The target is diphthine methyl ester synthase.

Target sequence: MSDMDYLYNFGETVSIVFWTETWKPESFYEKIKRNRQTGVHTLCLLDIKVKEQSLENLMRGKKIFEPPRFMSVSEAAEQLLEIIKKQRDEGEELALTEETLCVGLARVGANDQKIAVATLQQMAKEDLGGPLHSLIITGHMHPMEIEMLKMFAVDNSSFNKLRTLDGSTYYS

Starting antibody Fv: VH: QITLKESGPTLVKPTQTLTLTCTFSGFKSKLKNMSASWIRQPPGKALEWLALIKANDGKSNNPSLKSRLTVTKDTSKNQVVLTMTNMDPVDTATYYCARKSIIFPFGYWGQGTLVTVSS VL: DIQMTQSPSSLSTSVGDRVTITCRASQGIVFYLAWYQQKPGKAPKLLIYEASSLQSGVASRFSGSGSGTDFTFTISSLQPEDVATYFCQQNFNNIYTFGQGTKLEIK

In silico complex, binder last:
Amino acid sequence: MSDMDYLYNFGETVSIVFWTETWKPESFYEKIKRNRQTGVHTLCLLDIKVKEQSLENLMRGKKIFEPPRFMSVSEAAEQLLEIIKKQRDEGEELALTEETLCVGLARVGANDQKIAVATLQQMAKEDLGGPLHSLIITGHMHPMEIEMLKMFAVDNSSFNKLRTLDGSTYYS
Amino acid sequence: QITLKESGPTLVKPTQTLTLTCTFSGFKSKLKNMSASWIRQPPGKALEWLALIKANDGKSNNPSLKSRLTVTKDTSKNQVVLTMTNMDPVDTATYYCARKSIIFPFGYWGQGTLVTVSS
Amino acid sequence: DIQMTQSPSSLSTSVGDRVTITCRASQGIVFYLAWYQQKPGKAPKLLIYEASSLQSGVASRFSGSGSGTDFTFTISSLQPEDVATYFCQQNFNNIYTFGQGTKLEIK
Repeated sequence: MSDMDYLYNFGETVSIVFWTETWKPESFYEKIKRNRQTGVHTLCLLDIKVKEQSLENLMRGKKIFEPPRFMSVSEAAEQLLEIIKKQRDEGEELALTEETLCVGLARVGANDQKIAVATLQQMAKEDLGGPLHSLIITGHMHPMEIEMLKMFAVDNSSFNKLRTLDGSTYYS
Repeated sequence: QITLKESGPTLVKPTQTLTLTCTFSGFKSKLKNMSASWIRQPPGKALEWLALIKANDGKSNNPSLKSRLTVTKDTSKNQVVLTMTNMDPVDTATYYCARKSIIFPFGYWGQGTLVTVSS
Repeated sequence: DIQMTQSPSSLSTSVGDRVTITCRASQGIVFYLAWYQQKPGKAPKLLIYEASSLQSGVASRFSGSGSGTDFTFTISSLQPEDVATYFCQQNFNNIYTFGQGTKLEIK
């Protein structure tokens, strides 16, 4: 992964899973927090659901499966933002804020790969297109790392940590 | 109500050892999961960071003072303790405790306690 | 140690004026810089973290900018309650150093 080549110190890889109305696990946030406490980056692998059956087909006894679902970086970012809001409301120590820099990756190694460097809040609004997505939560960044990441910033404003690009760049 | 409160002597003689205690209250997280720091400010002067004890009990001290400083955590009492040896009149300052977080360097501070070092 | 140098050391301006305070690090610290406000007899209050991010509950007239070695703190329109001493502080490494402070007064 080209962004992984620019970033050096990674901690434990975490998996971010789809939430349901009744099941919203947050253990991946605690793992991210541990990595951030030691200053290392976190690679987040995003959930994939395959071989799901609709309730209708299951009740009819048919072996017809729904199409695969792939979690996007924006969905993962939205889950993290919800956790942050909850943690802040409860007075807990935050591991992240809405302004934490993260890296969205899509289709690494393909002709249409996409790499976006943005704040967590901006990433929740990014559309990196089709699967597969992954997300990097940055830890403590060395000056060389931040200079490399500036090349992929999606924000076109003067938001201090980021520079304007007219979009993501492709790597071949 | 989230508070940090420093307690200990306000007058210390030169060469004596200063012991200050910071009591944490009102936080939902337990002290074992928090990082805490001591910072001092001589009257009318800049802030000087002294020491940090991390959530994982990792420690760092200001290198100019490190041989004089010990910081410990008593999680059963929600207390962080600073010990500073061989006090000198130049160490006269207001001593603060503060919570260090991952993102916010020192977001919560105690009220401070003035420690005067004189014979 | 990373030395933090603030300018000016003191400043006297009028209500409504724009205030600018600068902070220079002796080496690159990326954006790992905080700004604090300290009123007389009180502990410091964190205003800005990571150079430009506003702490919750802090008025929007306060802002920060910069990266690397040169940082700026701005009050867009000075209010009477902003009379205080302001400090920068780096947290790039585990040896947290403060600037010497800027005392802000109203004419």

Every structure and binding outcome described here is a computational prediction, not a measurement.

The first mutant, VH K28Y + VL S53H (numbering runs sequentially along each chain), badly underperforms the starting design in silico. In that parent, VH Lys28 in CDR-H1 lies against target Glu90 and hydrogen-bonds to its backbone, while VL Ser53 in CDR-L2 hydrogen-bonds to target Glu99 and Lys161. Rings may suit these polar sites poorly, but the mutant cannot be placed reliably, and neither replacement can be blamed alone.

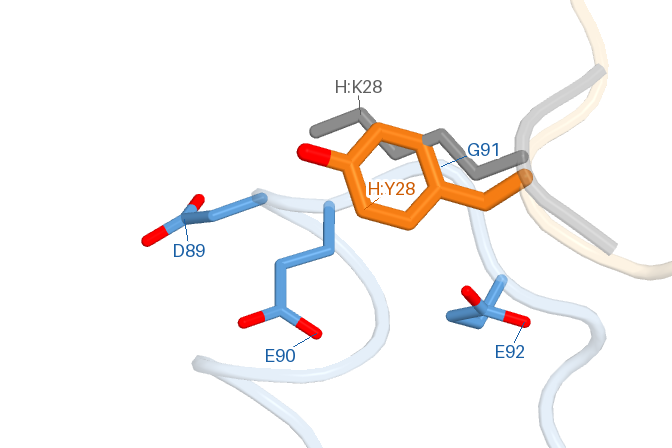
VH K28Y laid onto the parent's pose near target Asp89 to Glu92, with the old side chain gray, the new one orange and target residues blue. Only one of the repeated predictions is pictured each time, with dashes for its possible hydrogen bonds; the text goes by what most predictions agree on, which may be fewer bonds.

VH S101E, in CDR-H3, outperforms the parent in silico. The serine rests against target Glu93, whereas the glutamate only grazes it, and the salt bridge from VH Arg99 to Glu93 disappears. These contacts do not explain the gain. The mutant becomes the parent.

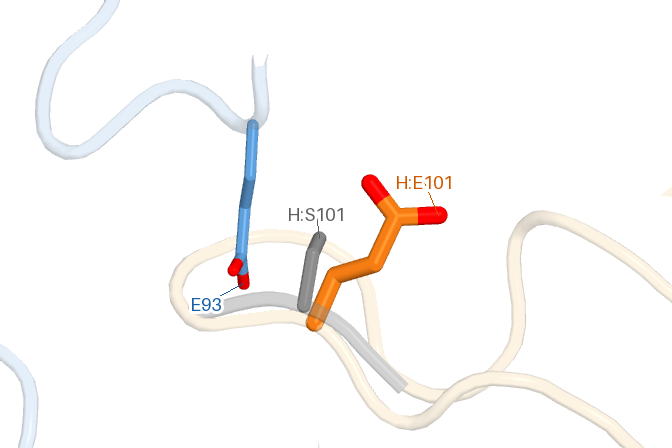
VH S101E beside target Glu93.

With VH A55F + VL F92Y, the design outperforms its parent in silico, and both replacements are carried forward. VH Ala55 in CDR-H2 has no consistent contact, but the larger phenylalanine reaches Gln37 on a target helix. In CDR-L3, VL Tyr92 keeps the phenylalanine's packing and backbone hydrogen bond with target His140. The added contact at Gln37 is a plausible source of the gain, though the two replacements are not tested separately.

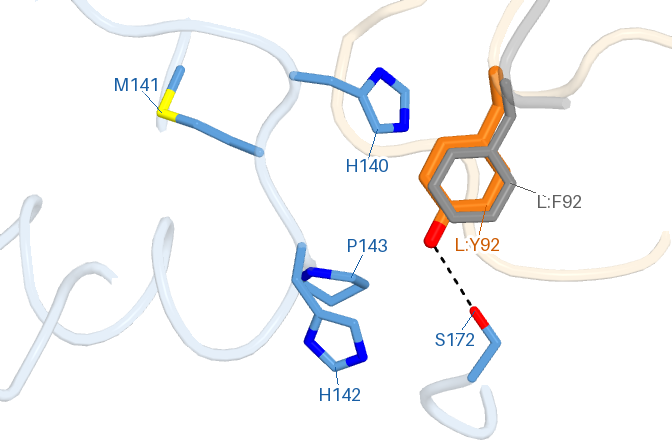
VL F92Y with target His140 to Pro143 and Ser172.

VH F104Y performs about as well as the parent in silico and is not adopted. This CDR-H3 ring gives up its packing against target Thr97 and just brushes Leu94. VH Phe55 picks up target Thr38, but VL Phe31 leaves target Ile146, and hydrogen bonds from VH Ser29 to target Glu92 and from VL Tyr49 to Thr97 are lost.

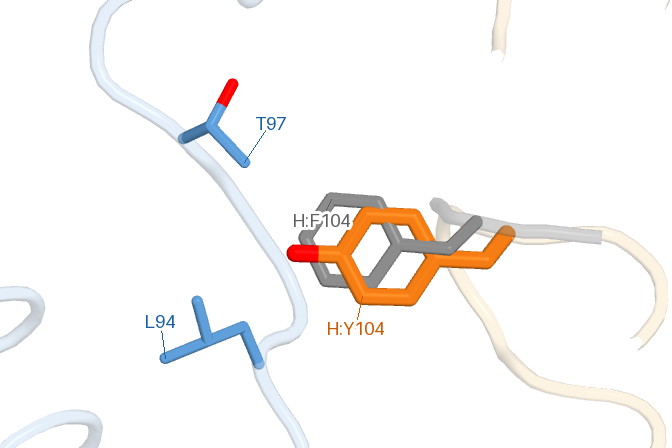
VH F104Y near target Leu94 and Thr97.

In silico, VH F55S + VL Y32S underperforms by a wide margin, and the parent stays. Two interface rings are removed at once: VH Phe55, which lies on target Gln37, and VL Tyr32 in CDR-L1, which leans on target His140 and hydrogen-bonds to the backbone of Gly139 and Met141. Serine is probably too short for either job, although there is no dependable model of this complex to inspect.

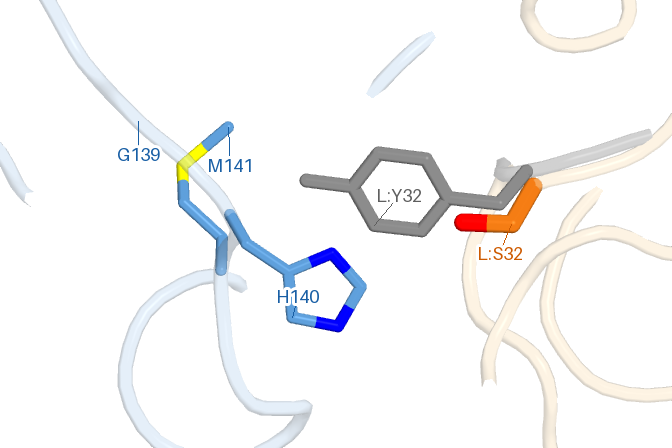
VL Y32S laid onto the parent's pose beside target Gly139, His140 and Met141.

VL Y32N + VL Y49N also underperforms severely in silico and is dropped. Along with the tyrosine at the target's His140 loop, it removes VL Tyr49, a framework residue that both packs against and hydrogen-bonds to target Thr97. Asparagine can form hydrogen bonds, but presumably lacks the reach and flat surface needed. The mutant's placement is uncertain, as is each replacement's share of the loss.

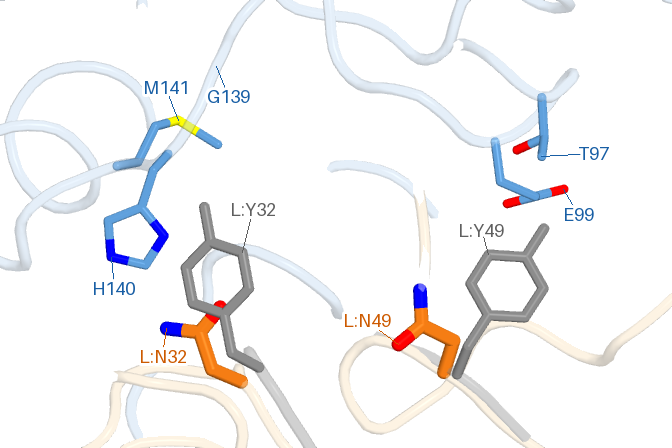
VL Y32N + VL Y49N laid onto the parent's pose, with target Thr97, Glu99 and Gly139 to Met141.

The single replacement VL E50W greatly underperforms the parent in silico. VL Glu50 in CDR-L2 forms a salt bridge with target Lys161, while the bulky, neutral tryptophan merely skims target Leu165. The Fv shifts, losing contacts with target Thr97 and Ile146. A new salt bridge from VH Lys28 to target Glu90 and packing at target Thr38 apparently cannot compensate, and the glutamate stays.

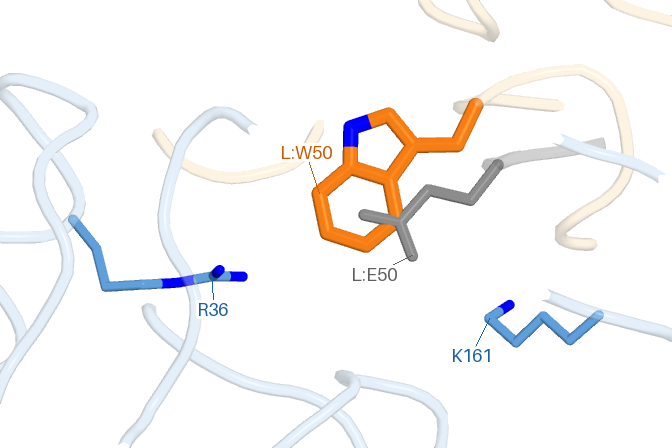
VL E50W with target Arg36 and Lys161.

VH I102L underperforms heavily in silico and is discarded. In the parent, this CDR-H3 isoleucine nestles among target Lys33, Arg36 and Gln37 on a helix and Glu93 and Ala95 on a loop. Leucine keeps most of that, including the backbone hydrogen bond to Glu93, but loses Lys33. The Fv moves, and VL Ser53 parts from target Glu99. Since the two side chains are isomers, the site seems sensitive to where the chain branches.

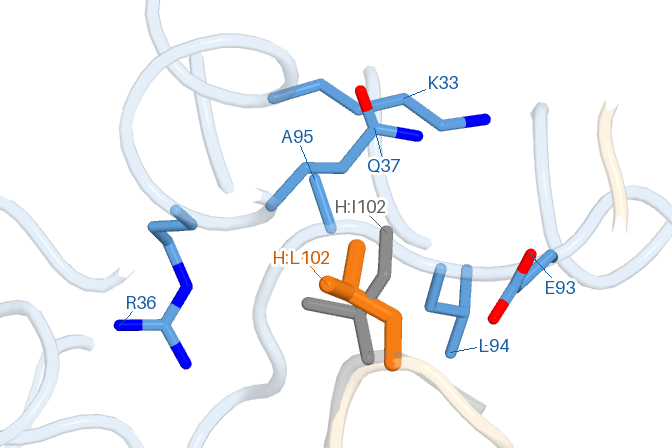
VH I102L among target Lys33, Arg36, Gln37 and Glu93 to Ala95.

The mutant VH R99L likewise underperforms by a large margin in silico, leaving the parent in place. VH Arg99, at the base of CDR-H3, touches target Glu93 in the parent without a salt bridge, and with leucine no reliable binding arrangement emerges. The arginine may support the loop's shape or offset nearby negative charge.

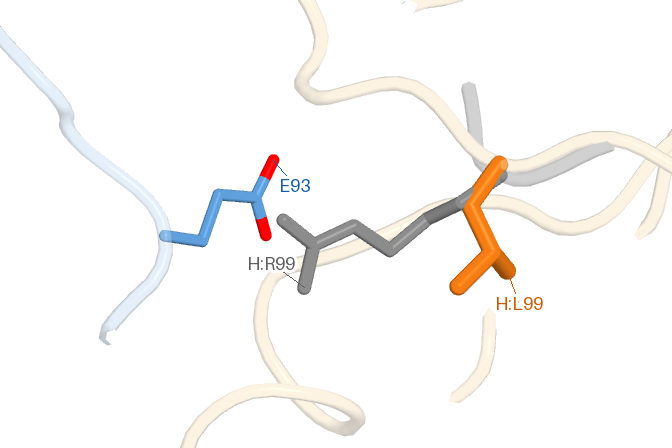
VH R99L laid onto the parent's pose next to target Glu93.

VH I103V + VH F104Y outperforms in silico and becomes the new parent. VH Ile103 runs along target Leu94 to Thr97, whereas the smaller valine touches only Leu96 and Thr97. VH Tyr104 here preserves the ring's contact with Thr97, and VH Arg99 comes off target Glu93. Because F104Y alone makes little difference, the valine seems to matter, either by itself or by letting the tyrosine settle against the target loop.

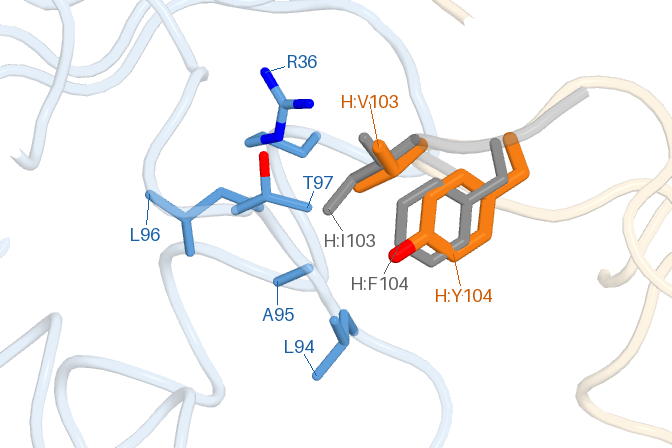
VH I103V + VH F104Y with target Arg36 and Leu94 to Thr97.

Against this parent, VH E101G + VL Y92L underperforms in silico and is not kept. VL Leu92 retains the backbone hydrogen bond to target His140 but loses the ring's packing against His140 and Pro143. VH Gly101, like the glutamate, hardly meets target Glu93, and VH Ser29 loses its hydrogen bond to target Glu92. The cost could come from the missing ring or from a more flexible CDR-H3.

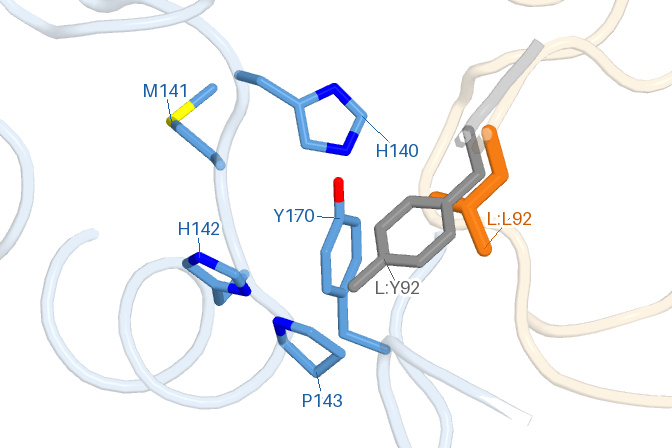
VL Y92L with target His140 to Pro143 and Tyr170.

Pairing two arginines in VH E101R + VL S52R gives a mutant that underperforms sharply in silico, so the parent stands. VH Arg101 now lies against target Glu93, and VH Arg99 regains its salt bridge there. In CDR-L2, VL Arg52 trades a glancing contact with target Lys161 for one with Asn160, while VL Tyr49 loses its hydrogen bond to target Thr97. Extra positive charge near Lys161 may be unfavorable, but either replacement could be responsible.

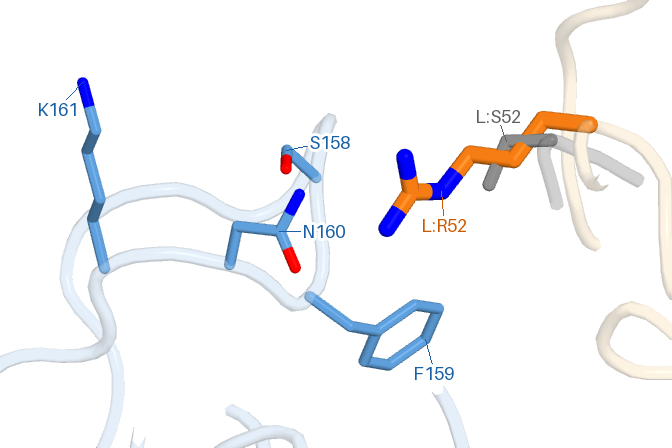
VL S52R near target Ser158 to Lys161.

VL Q55F + VL Y92L roughly matches the parent in silico and does not replace it. VL position 55, in CDR-L2, has no lasting target contact with either side chain. VL Leu92 again keeps only the backbone hydrogen bond to target His140. VH Ser29 loses its bond to target Glu92, and VH Arg99 bridges to Glu93. Unless VL Phe55 compensates, the ring at VL position 92 looks dispensable, which points tentatively to VH Gly101 as the cause of that earlier loss.

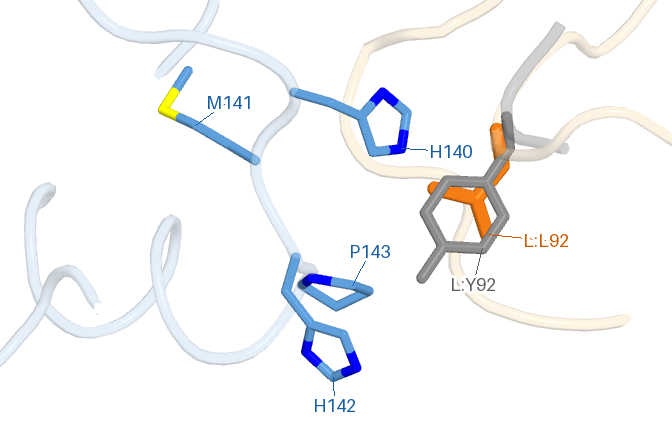
VL Y92L beside target His140, Met141, His142 and Pro143.

In silico, VH E101H + VL Y32F greatly underperforms the parent and is set aside. VL Phe32 still rests on target His140, but without a hydroxyl it cannot hydrogen-bond to the Met141 backbone. VH His101 scarcely reaches target Glu93. The Fv repositions, gaining the VH Arg99 salt bridge to Glu93 and losing the VH Ser29 bond to Glu92. A need for the tyrosine's well-placed hydroxyl would fit every mutant at VL position 32, though each carries a second replacement.

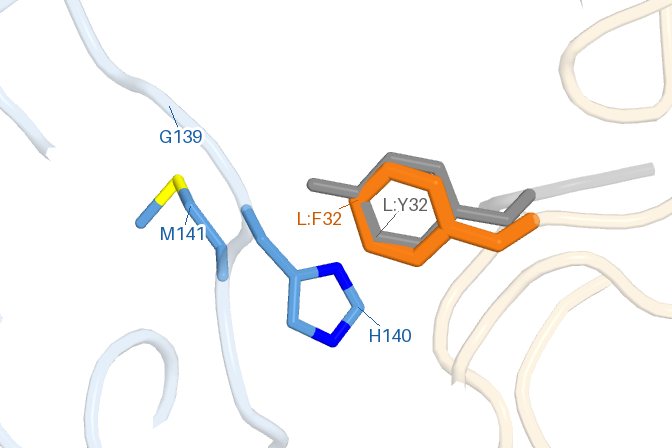
VL Y32F beside target Gly139, His140 and Met141.

The best design overall carries VH A55F + VH S101E + VH I103V + VH F104Y + VL F92Y. It far outperforms the starting Fv in silico, and its interface is predicted with confidence.

Final sequence: VH: QITLKESGPTLVKPTQTLTLTCTFSGFKSKLKNMSASWIRQPPGKALEWLALIKFNDGKSNNPSLKSRLTVTKDTSKNQVVLTMTNMDPVDTATYYCARKEIVYPFGYWGQGTLVTVSS VL: DIQMTQSPSSLSTSVGDRVTITCRASQGIVFYLAWYQQKPGKAPKLLIYEASSLQSGVASRFSGSGSGTDFTFTISSLQPEDVATYFCQQNYNNIYTFGQGTKLEIK

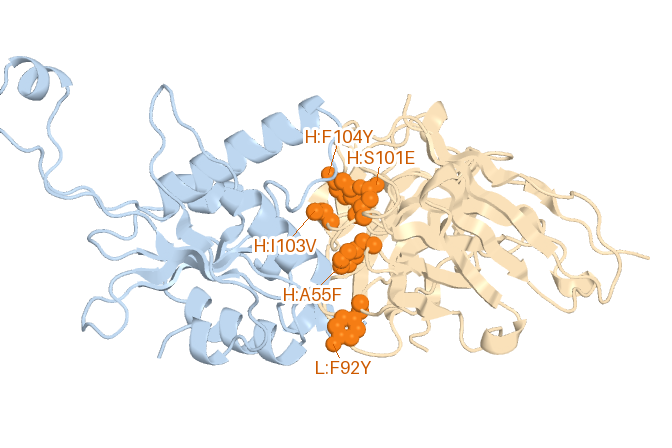
The final complex, with the target pale blue, the binder pale orange and side chains that differ from the start as orange spheres.

The predictions favor a binder whose CDR-H3 fits closely against the target's Lys33 to Gln37 helix and Glu93 to Thr97 loop. That means isoleucine at VH 102, valine with tyrosine at VH 103 and 104, and arginine and glutamate at VH 99 and 101, although direct contacts explain little about those two charges. Around this core, VH Phe55 covers target Gln37, while VH Lys28 and Ser29 offer a positive charge and a hydrogen bond to the acidic patch at target Glu90 and Glu92.

In VL, the predictions favor tyrosine at 32 for the target's His140 and Met141 backbone, tyrosine at 49 for target Thr97, glutamate at 50 beside target Lys161, and a small polar residue at 53 near target Glu99. VL Val30 and Phe31, never varied, supply hydrophobic contact around target Ile146, and VL 92 appears more tolerant, keeping its backbone hydrogen bond with each side chain tried. The clearest things to avoid are leucine at VH 99 or 102 and tryptophan at VL 50. Paired replacements also argue, less directly, against removing VL Tyr32 or Tyr49, putting rings at VH 28 and VL 53, or adding arginines at VH 101 and VL 52.